# Side-chain replacements in a minibinder against a bacterial methyltransferase domain

The target is a bacterial methylated-DNA-[protein]-cysteine S-methyltransferase DNA binding domain-containing protein.

Target sequence: MNPFYHRIYRVVRHIPKGRVATYGVVARLAGRPGAARTVGWALSALPEESDVPWWRVLNAAGRISLSGADHGSVVQRALLLREGVKFAAGGLR

Starting binder, 71 residues: SAIDEVIEDIEYMVKNRKGFSDRLVLLAIIALYEIITGKEDPKKEEEFKKLSEEEAWEMLEKLLEKLKEMR

The two are predicted to dock like this:
Amino acid sequence: MNPFYHRIYRVVRHIPKGRVATYGVVARLAGRPGAARTVGWALSALPEESDVPWWRVLNAAGRISLSGADHGSVVQRALLLREGVKFAAGGLR
Amino acid sequence: SAIDEVIEDIEYMVKNRKGFSDRLVLLAIIALYEIITGKEDPKKEEEFKKLSEEEAWEMLEKLLEKLKEMR
Repeated sequence: MNPFYHRIYRVVRHIPKGRVATYGVVARLAGRPGAARTVGWALSALPEESDVPWWRVLNAAGRISLSGADHGSVVQRALLLREGVKFAAGGLR
Repeated sequence: SAIDEVIEDIEYMVKNRKGFSDRLVLLAIIALYEIITGKEDPKKEEEFKKLSEEEAWEMLEKLLEKLKEMR
């Protein structure tokens, strides 16, 4: 596994239930500020059975991105709502 | 509302079953169950993991209807 991907997954696993982080913050905490796109790639590369809480990672506007071929973004709002995360008009407040 | 947006998302999921892996269906079931009951239930999560593909979709539809009743 790409060592940077491993650090990304470790960072994301430490996001508490009910909290969220942006792709840019995750990249910075994983040791490569400015690598937000790579965070997106790493989360898209997660195995289907992974327990990494990818749904806690959002774009900088706090909006949910419908981008994955696996359709994970369709479930993302439900996962966030179950954790008490508030959102409106397709984005977070 | 957030509940209304989740209902729309899950309705899309039910109408487009072929696009969703068993894992995503399971995650949706667990999420709706916890929204409806208001609590985490690891024992129930383990029960949901044992559902067949068809049973999982039936459960998701059942939970969706319950969520609609809560609006």

The site centers on the target helix bearing H71, G72, V74, V75, R77, A78, L79, L81 and R82. Target W54 and loop residues including K17, E48, S50, F87 and R93 lie around it. Binder helix 1 runs past target V74, R77 and F87, while helix 2 stretches from target E48 to R82.

All structures and binding effects here are computed estimates, and none has been measured. Each mutant is built on and compared with the template, meaning the best design up to that point.

## E34T/K62E

For the E34T/K62E mutant, predicted binding improves. In helix 2, E34 forms a salt bridge with target R82, whereas the shorter T34 hydrogen-bonds to it and keeps the packing. Binder I30 and E40 now also pack against that arginine, and L27 reaches target L79. Position 62, in helix 4, has no lasting target contact either way.

Threonine may let helix 2 settle closer, although a contribution from K62E cannot be excluded. Both replacements enter the template.

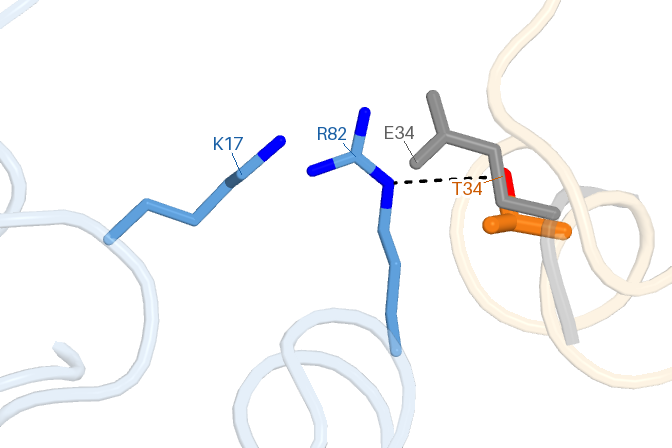
E34T near target K17 and R82, with the old side chain gray, the new one orange and target residues blue. In every panel, a dashed line is a polar contact in that particular model; some don't hold up in repeat predictions, and the text doesn't count them.

## E5P/E45D

Taken together, E5P/E45D are expected to bind about as tightly as the template, which is retained. P5 in helix 1 still packs against target R77 and F87 but cannot form the glutamate's salt bridge to R77. In helix 3, shortening E45 to aspartate removes a salt bridge to target R82. Neither charge pair looks indispensable, and proline is probably tolerated because it sits near the start of its helix.

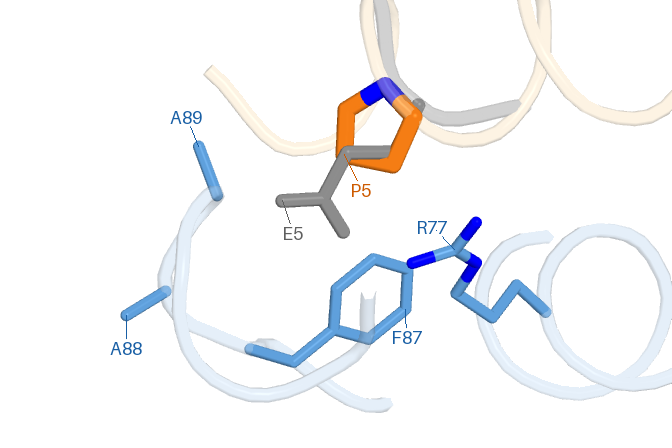
E5P beside target R77, F87, A88 and A89.

## A2L/E45D

If A2L/E45D is applied, predicted binding goes down. L2 keeps the alanine's contacts with target L81 and F87 and adds R77, but binder V6 loses touch with target L81. D45 keeps its salt bridge to target R82 this time. Since E45D also appears in a neutral mutant, leucine is the likelier problem, perhaps propping helix 1 away from the surface.

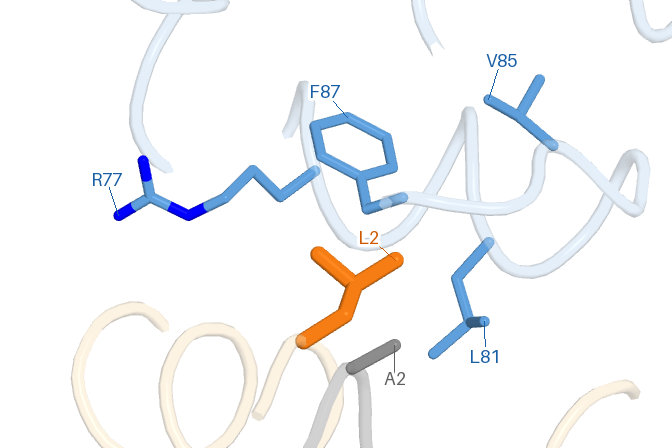
A2L among target R77, L81, V85 and F87.

## L27V/A28S/L32I

With L27V/A28S/L32I, modelled binding falls sharply, and no reliable complex emerges. In the template, L27 rests on target L79, while A28 and L32 only graze target V75 and A78. Valine shortens the main contact, and all three new residues favor a helix less than those they replace. Helix 2 itself may therefore suffer.

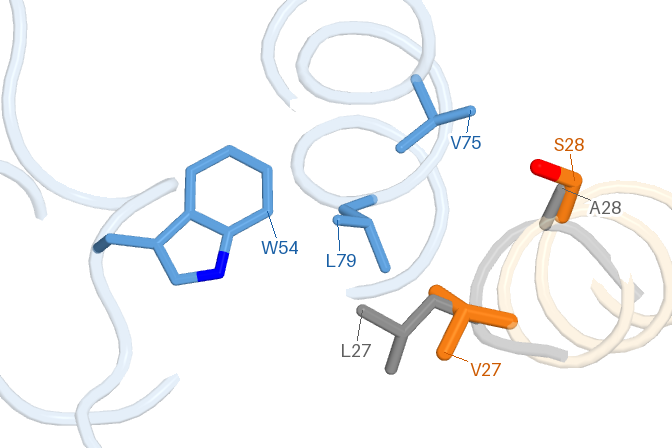
L27V and A28S with target W54, V75 and L79.

## E5Y/D9E/I30N

Should E5Y/D9E/I30N be made, recognition is predicted to deteriorate greatly. E5 and D9 both pair with target R77 in the template, and I30 packs against target R82. Tyrosine removes one charge, glutamate moves the other outward, and asparagine makes a hydrophobic contact polar. The binder's placement becomes uncertain, so these effects cannot be separated.

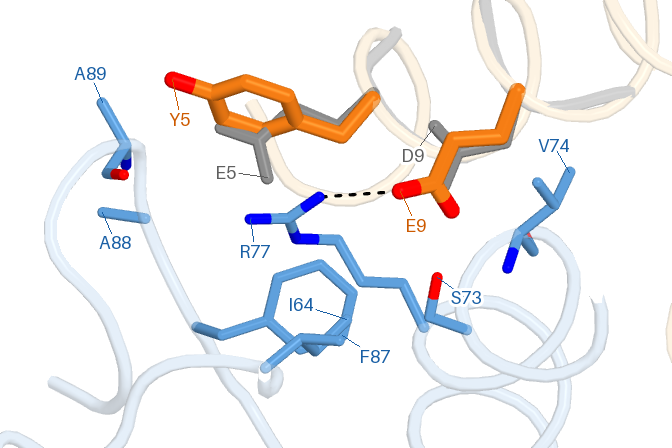
E5Y and D9E near target V74, R77 and F87.

## V6E/L24Q/A31F

For V6E/L24Q/A31F, computed binding is far weaker, with no convincing docked structure. The template's V6 sits against target R77, A78 and L81, L24 covers target W54, H71, G72 and V75, and A31 fits against target A78, L79 and R82. A charge in the nonpolar patch at position 6 or a ring in the small space at 31 could each be disruptive. The share of L24Q is unclear.

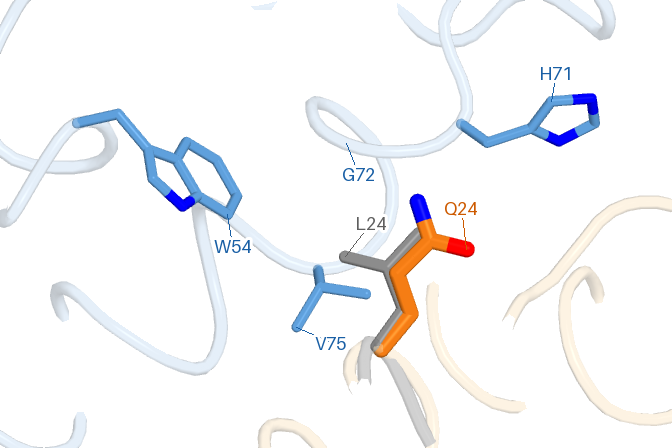
L24Q laid onto the template's pose, with target W54, H71, G72 and V75.

## M13F/A31N/I35S

As a set, M13F/A31N/I35S is expected to bind much less tightly than the template. M13 normally contacts target V75, and I35 lies against target L81 and R82. Phenylalanine is less adaptable than methionine, while N31 and S35 put polar groups where helix 2 meets a largely nonpolar surface. Lost hydrophobic packing is a plausible cause, though there is no dependable complex to inspect.

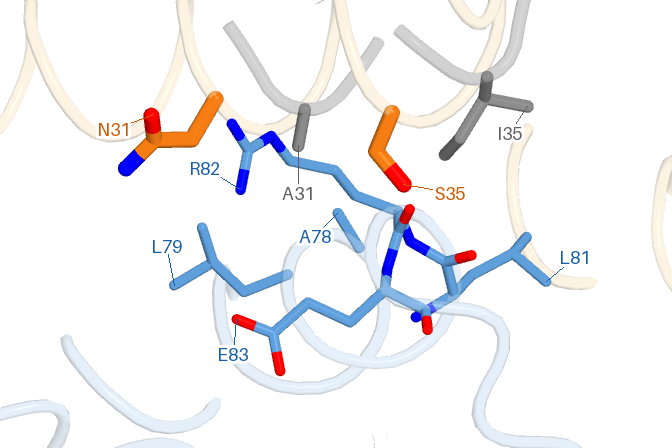
A31N and I35S laid onto the template's pose, near target A78, L79, L81 and R82.

## M13D/R23G/A28Q

If M13D/R23G/A28Q is applied, predicted binding drops steeply and no binding mode is well supported. Aspartate and glutamine replace nonpolar side chains close to target V75. Glycine removes the side chain that packs against target E48 and may loosen the start of helix 2. Any of the three could contribute.

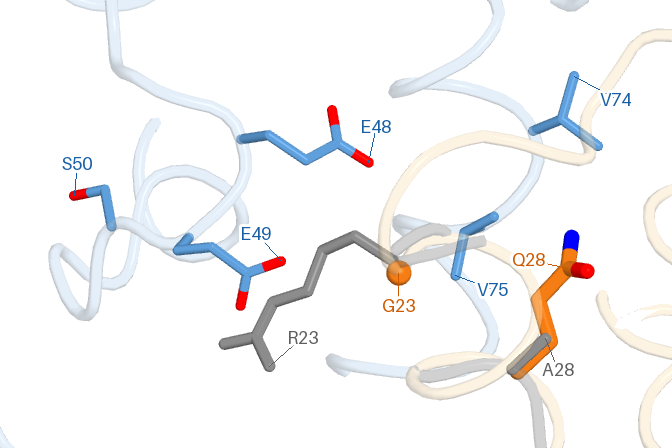
R23G and A28Q laid onto the template's pose, near target E48, S50 and V75.

## M13L/L24Y/L27Y

With M13L/L24Y/L27Y, the binder is expected to bind much as before. L13 contacts target V74 in place of V75. Y24 keeps target H71, G72 and V75 but gives up W54, which Y27 picks up through packing and a hydrogen bond while also covering target V75 and L79.

Meanwhile, binder D9 and Y12 lose target V74. This part of the site seems to have room for rings, with gains and losses roughly cancelling. The template stays.

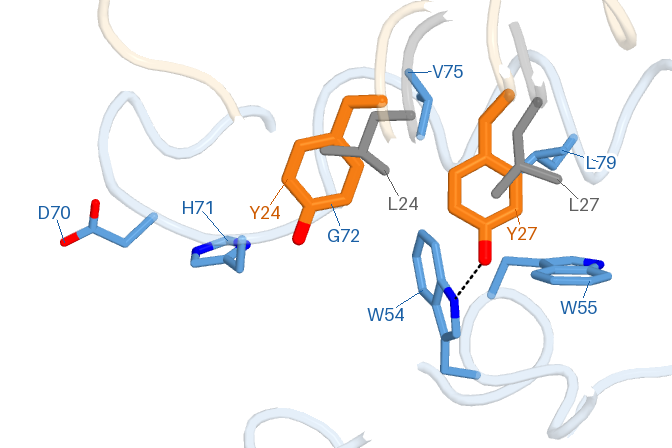
L24Y and L27Y against target W54, H71, G72, V75 and L79.

## L24F/I30W/L32W

Should L24F/I30W/L32W be made, modelled recognition deteriorates severely, leaving no trustworthy complex. All three enlarge helix 2 side chains, at positions near target H71, R82 and A78 respectively. Because a tyrosine can be accommodated at 24, the tryptophans are the stronger suspects, possibly crowding the interface or the binder's own core.

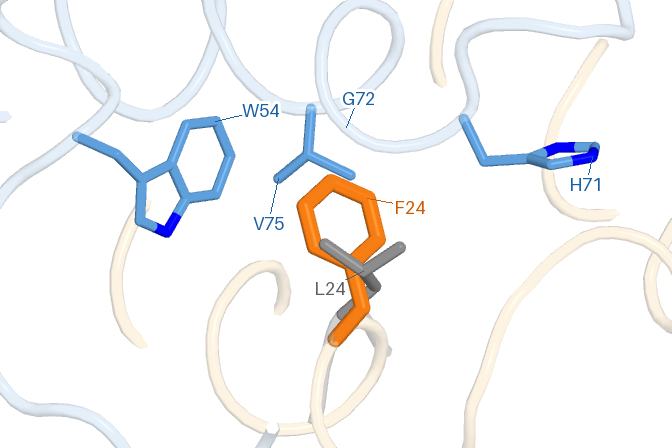
L24F laid onto the template's pose, with target W54, H71, G72 and V75.

## A2S/I10M/Y12W

For A2S/I10M/Y12W, predicted binding improves. S2 preserves the packing on target L81 and F87 and adds a hydrogen bond to the F87 backbone. M10 reaches target V74, where I10 has no stable contact, and W12 keeps the tyrosine's hold on that same valine. Binder E5 and E8 also gain salt bridges to target R93, although binder G19 loses a backbone hydrogen bond to target H71.

A small polar anchor and fuller coverage of the valine plausibly seat helix 1 better, but no single replacement can take the credit. All three join E34T/K62E in the template.

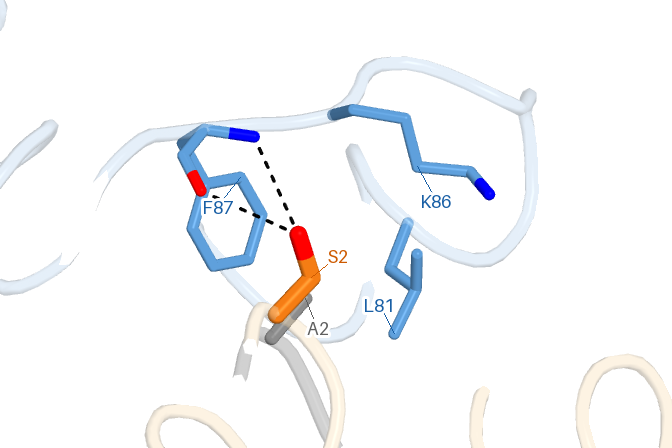
A2S beside target L81, K86 and F87.

## S21T/R23N

Taken as a pair, S21T/R23N is predicted to bind far less tightly than the new template, and its position on the target is unresolved. S21, in the loop before helix 2, hydrogen-bonds to target E48, and R23 packs against the same residue. Branching the serine and removing the positive charge may together unsettle this acidic edge of the site.

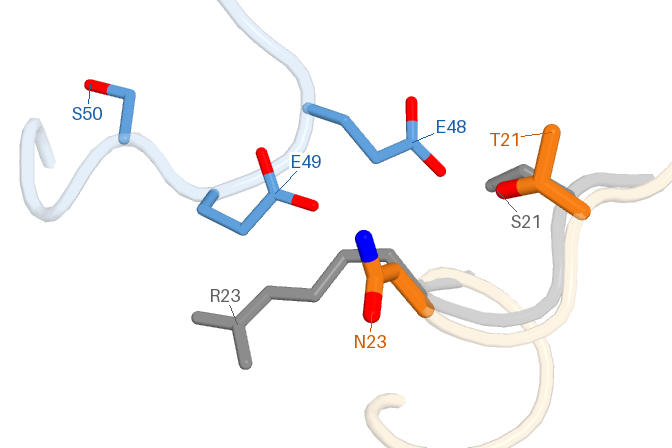
R23N and S21T laid onto the template's pose, near target E48, E49 and S50.

## F20A/S21T/R23N

If F20A/S21T/R23N is applied, predicted binding goes down, though less than with S21T/R23N alone. A20 keeps target H71 but loses the ring's contact with target V74. T21 only brushes target E48, while N23 packs against it and hydrogen-bonds to its backbone.

Binder W12 gains target D70 and H71, and both salt bridges to target R93 disappear. Removing the ring may give the altered loop room to adjust, which does not show that F20A would help by itself.

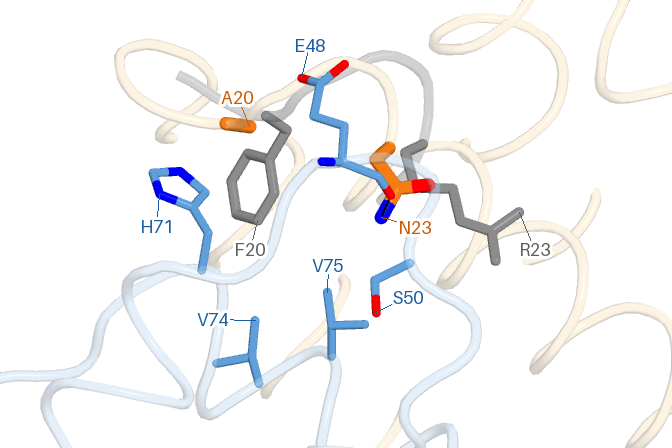
R23N and F20A with target E48, S50, H71, V74 and V75.

## E5Y/L27E/E45S

With E5Y/L27E/E45S, the binder is expected to bind far less avidly. Y5 packs along target F87, A88 and A89 and hydrogen-bonds to the A89 backbone, but forfeits the salt bridges to target R77 and R93. E27 hardly reaches target L79, and S45 loses the pairing with target R82.

Other mutants give up salt bridges at 5 and 45 without a net cost, so replacing the hydrophobic L27 with a charge is a reasonable suspect. Tyrosine at 5 is not cleared, however.

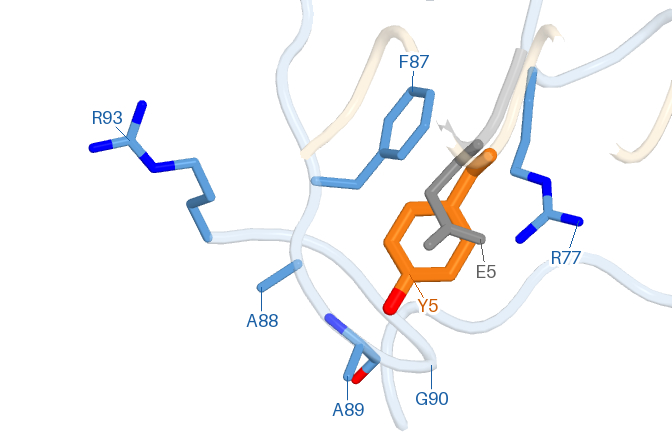
E5Y beside target R77, F87, A88, A89 and R93.

## K18A/R23N

Should K18A/R23N be made, recognition is predicted to deteriorate greatly. The loop residue K18 only skims target H71, and alanine makes no lasting contact. N23 again meets target E48 and its backbone. Farther away, binder S2 and E5 lose target F87, and E5 loses target R93. The local contacts do little to explain so large a drop, though both replacements remove positive charge from this end of the binder.

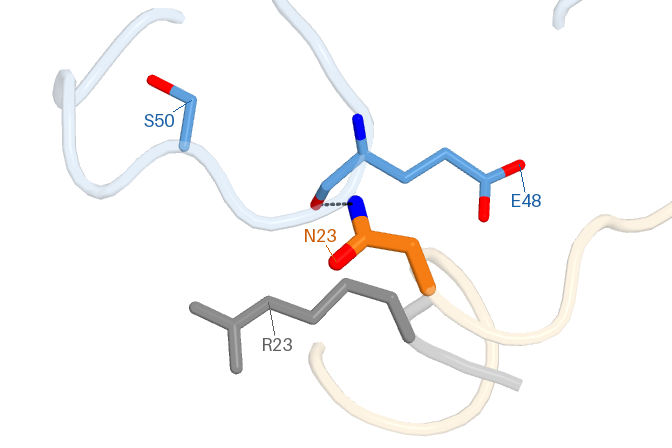
R23N near target E48 and S50.

## E5I/L24Q

For E5I/L24Q, predicted binding is essentially unchanged, and the template is kept. I5 exchanges the salt bridges for nonpolar packing on target L66, F87 and A88. Q24 retains only target V75 from the leucine's broad footprint, and binder L27 now touches that valine too. Either both positions are forgiving, or a gain at one offsets a loss at the other.

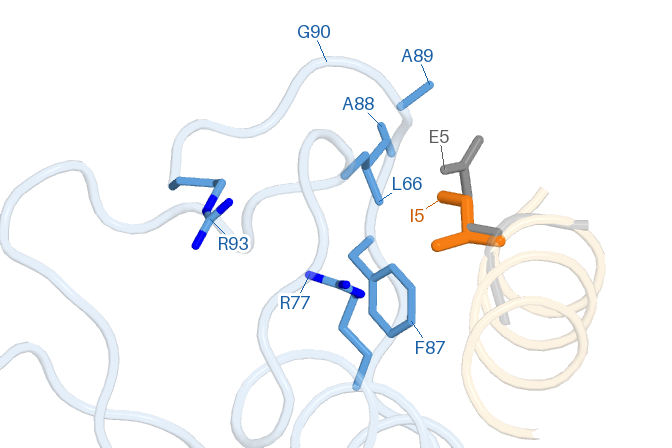
E5I among target L66, R77, F87, A88 and R93.

## K18A/R23N/L24Q

In combination, K18A/R23N/L24Q is expected to bind less tightly than the template. A18 is out of contact, N23 hydrogen-bonds to the target E48 backbone, and Q24 only grazes target H71, G72 and V75. Binder L27 loses target L79, and the salt bridges to target R93 go as well. The drop is milder than for K18A/R23N, so glutamine helps in this background, for reasons the contacts leave unclear.

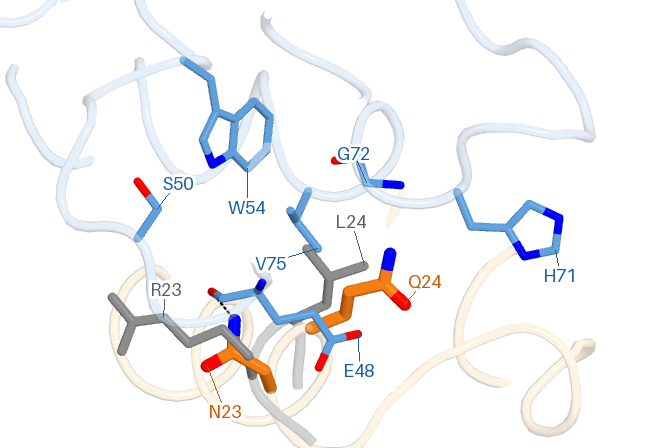
L24Q and R23N with target E48, W54, H71, G72 and V75.

## E5T/L24N/I35Y

If E5T/L24N/I35Y is applied, computed binding goes down sharply. T5 keeps target R77 and F87 and hydrogen-bonds to the target A89 backbone, but has no charge to pair. N24 scarcely reaches the leucine's former partners. Y35 still packs against target L81 and R82, yet binder S2 loses L81 and binder I30 loses R82. The larger ring may be wedging the helices off the target while the short asparagine leaves a gap.

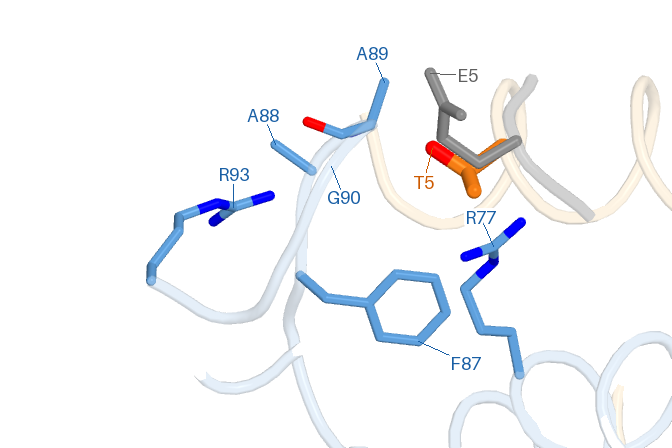
E5T beside target R77, F87, A89 and R93.

## D9Q/F20Y/L24K

With D9Q/F20Y/L24K, modelled binding is much weaker. Q9 touches target V74 and R77 but lacks the aspartate's salt bridge, and Y20 keeps target V74 while losing H71. K24 forms a salt bridge with target E48 and gives up target W54 and V75. Binder W12 also leaves target V74, and the pairings with target R93 vanish. One new charge pair apparently cannot repay these losses.

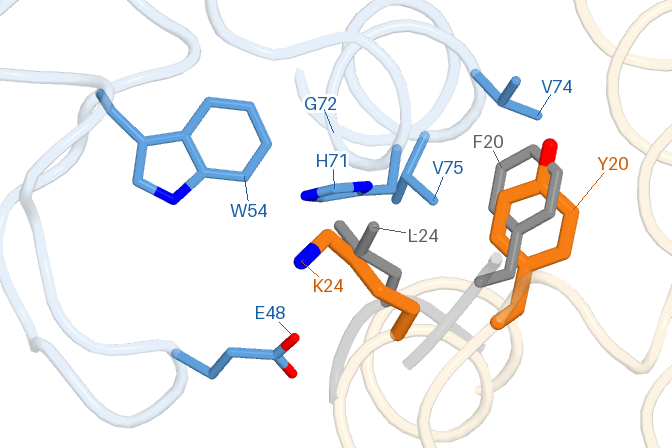
L24K and F20Y with target E48, W54, H71, V74 and V75.

## The resulting binder and what this target favors

The best design carries A2S/I10M/Y12W/E34T/K62E. It is predicted to bind far better than the starting binder, with a confidently modelled interface.

Final sequence: SSIDEVIEDMEWMVKNRKGFSDRLVLLAIIALYTIITGKEDPKKEEEFKKLSEEEAWEMLEELLEKLKEMR

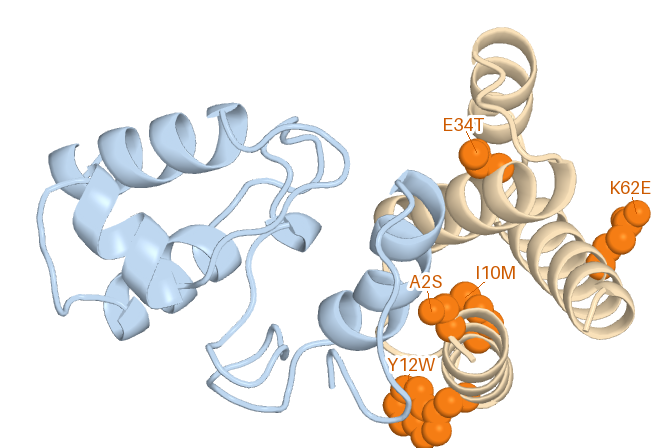
The final complex, with the target pale blue, the binder pale orange and side chains that differ from the start as orange spheres.

The predictions favor a hydrophobic center laid along the target helix. Binder M10, W12, M13 and F20 cover target V74 and V75, while V6, L27, A31 and I35 cover target A78, L79 and L81. Compact side chains seem to suit positions 6 and 31. Leucine gives broad coverage at 24, although tyrosine and glutamine pass in some combinations.

Around the rim, the favored arrangement has a small serine at 2 for the target F87 backbone, aspartate at 9 for target R77, and threonine at 34 with I30 against target R82. S21 and R23 are worth keeping beside target E48, since every mutant that replaces either is predicted to be weaker. Binder E5, E8, E40 and E45 add salt bridges to target arginines, though those at 5 and 45 appear negotiable.

The changes to avoid are charged or polar groups at 6, 31 and 35, an acid at 13 or 27, extra bulk at 2 and 30–32, and asparagine at 23. Every mutant changes several residues at once, so these single-position preferences remain inferences.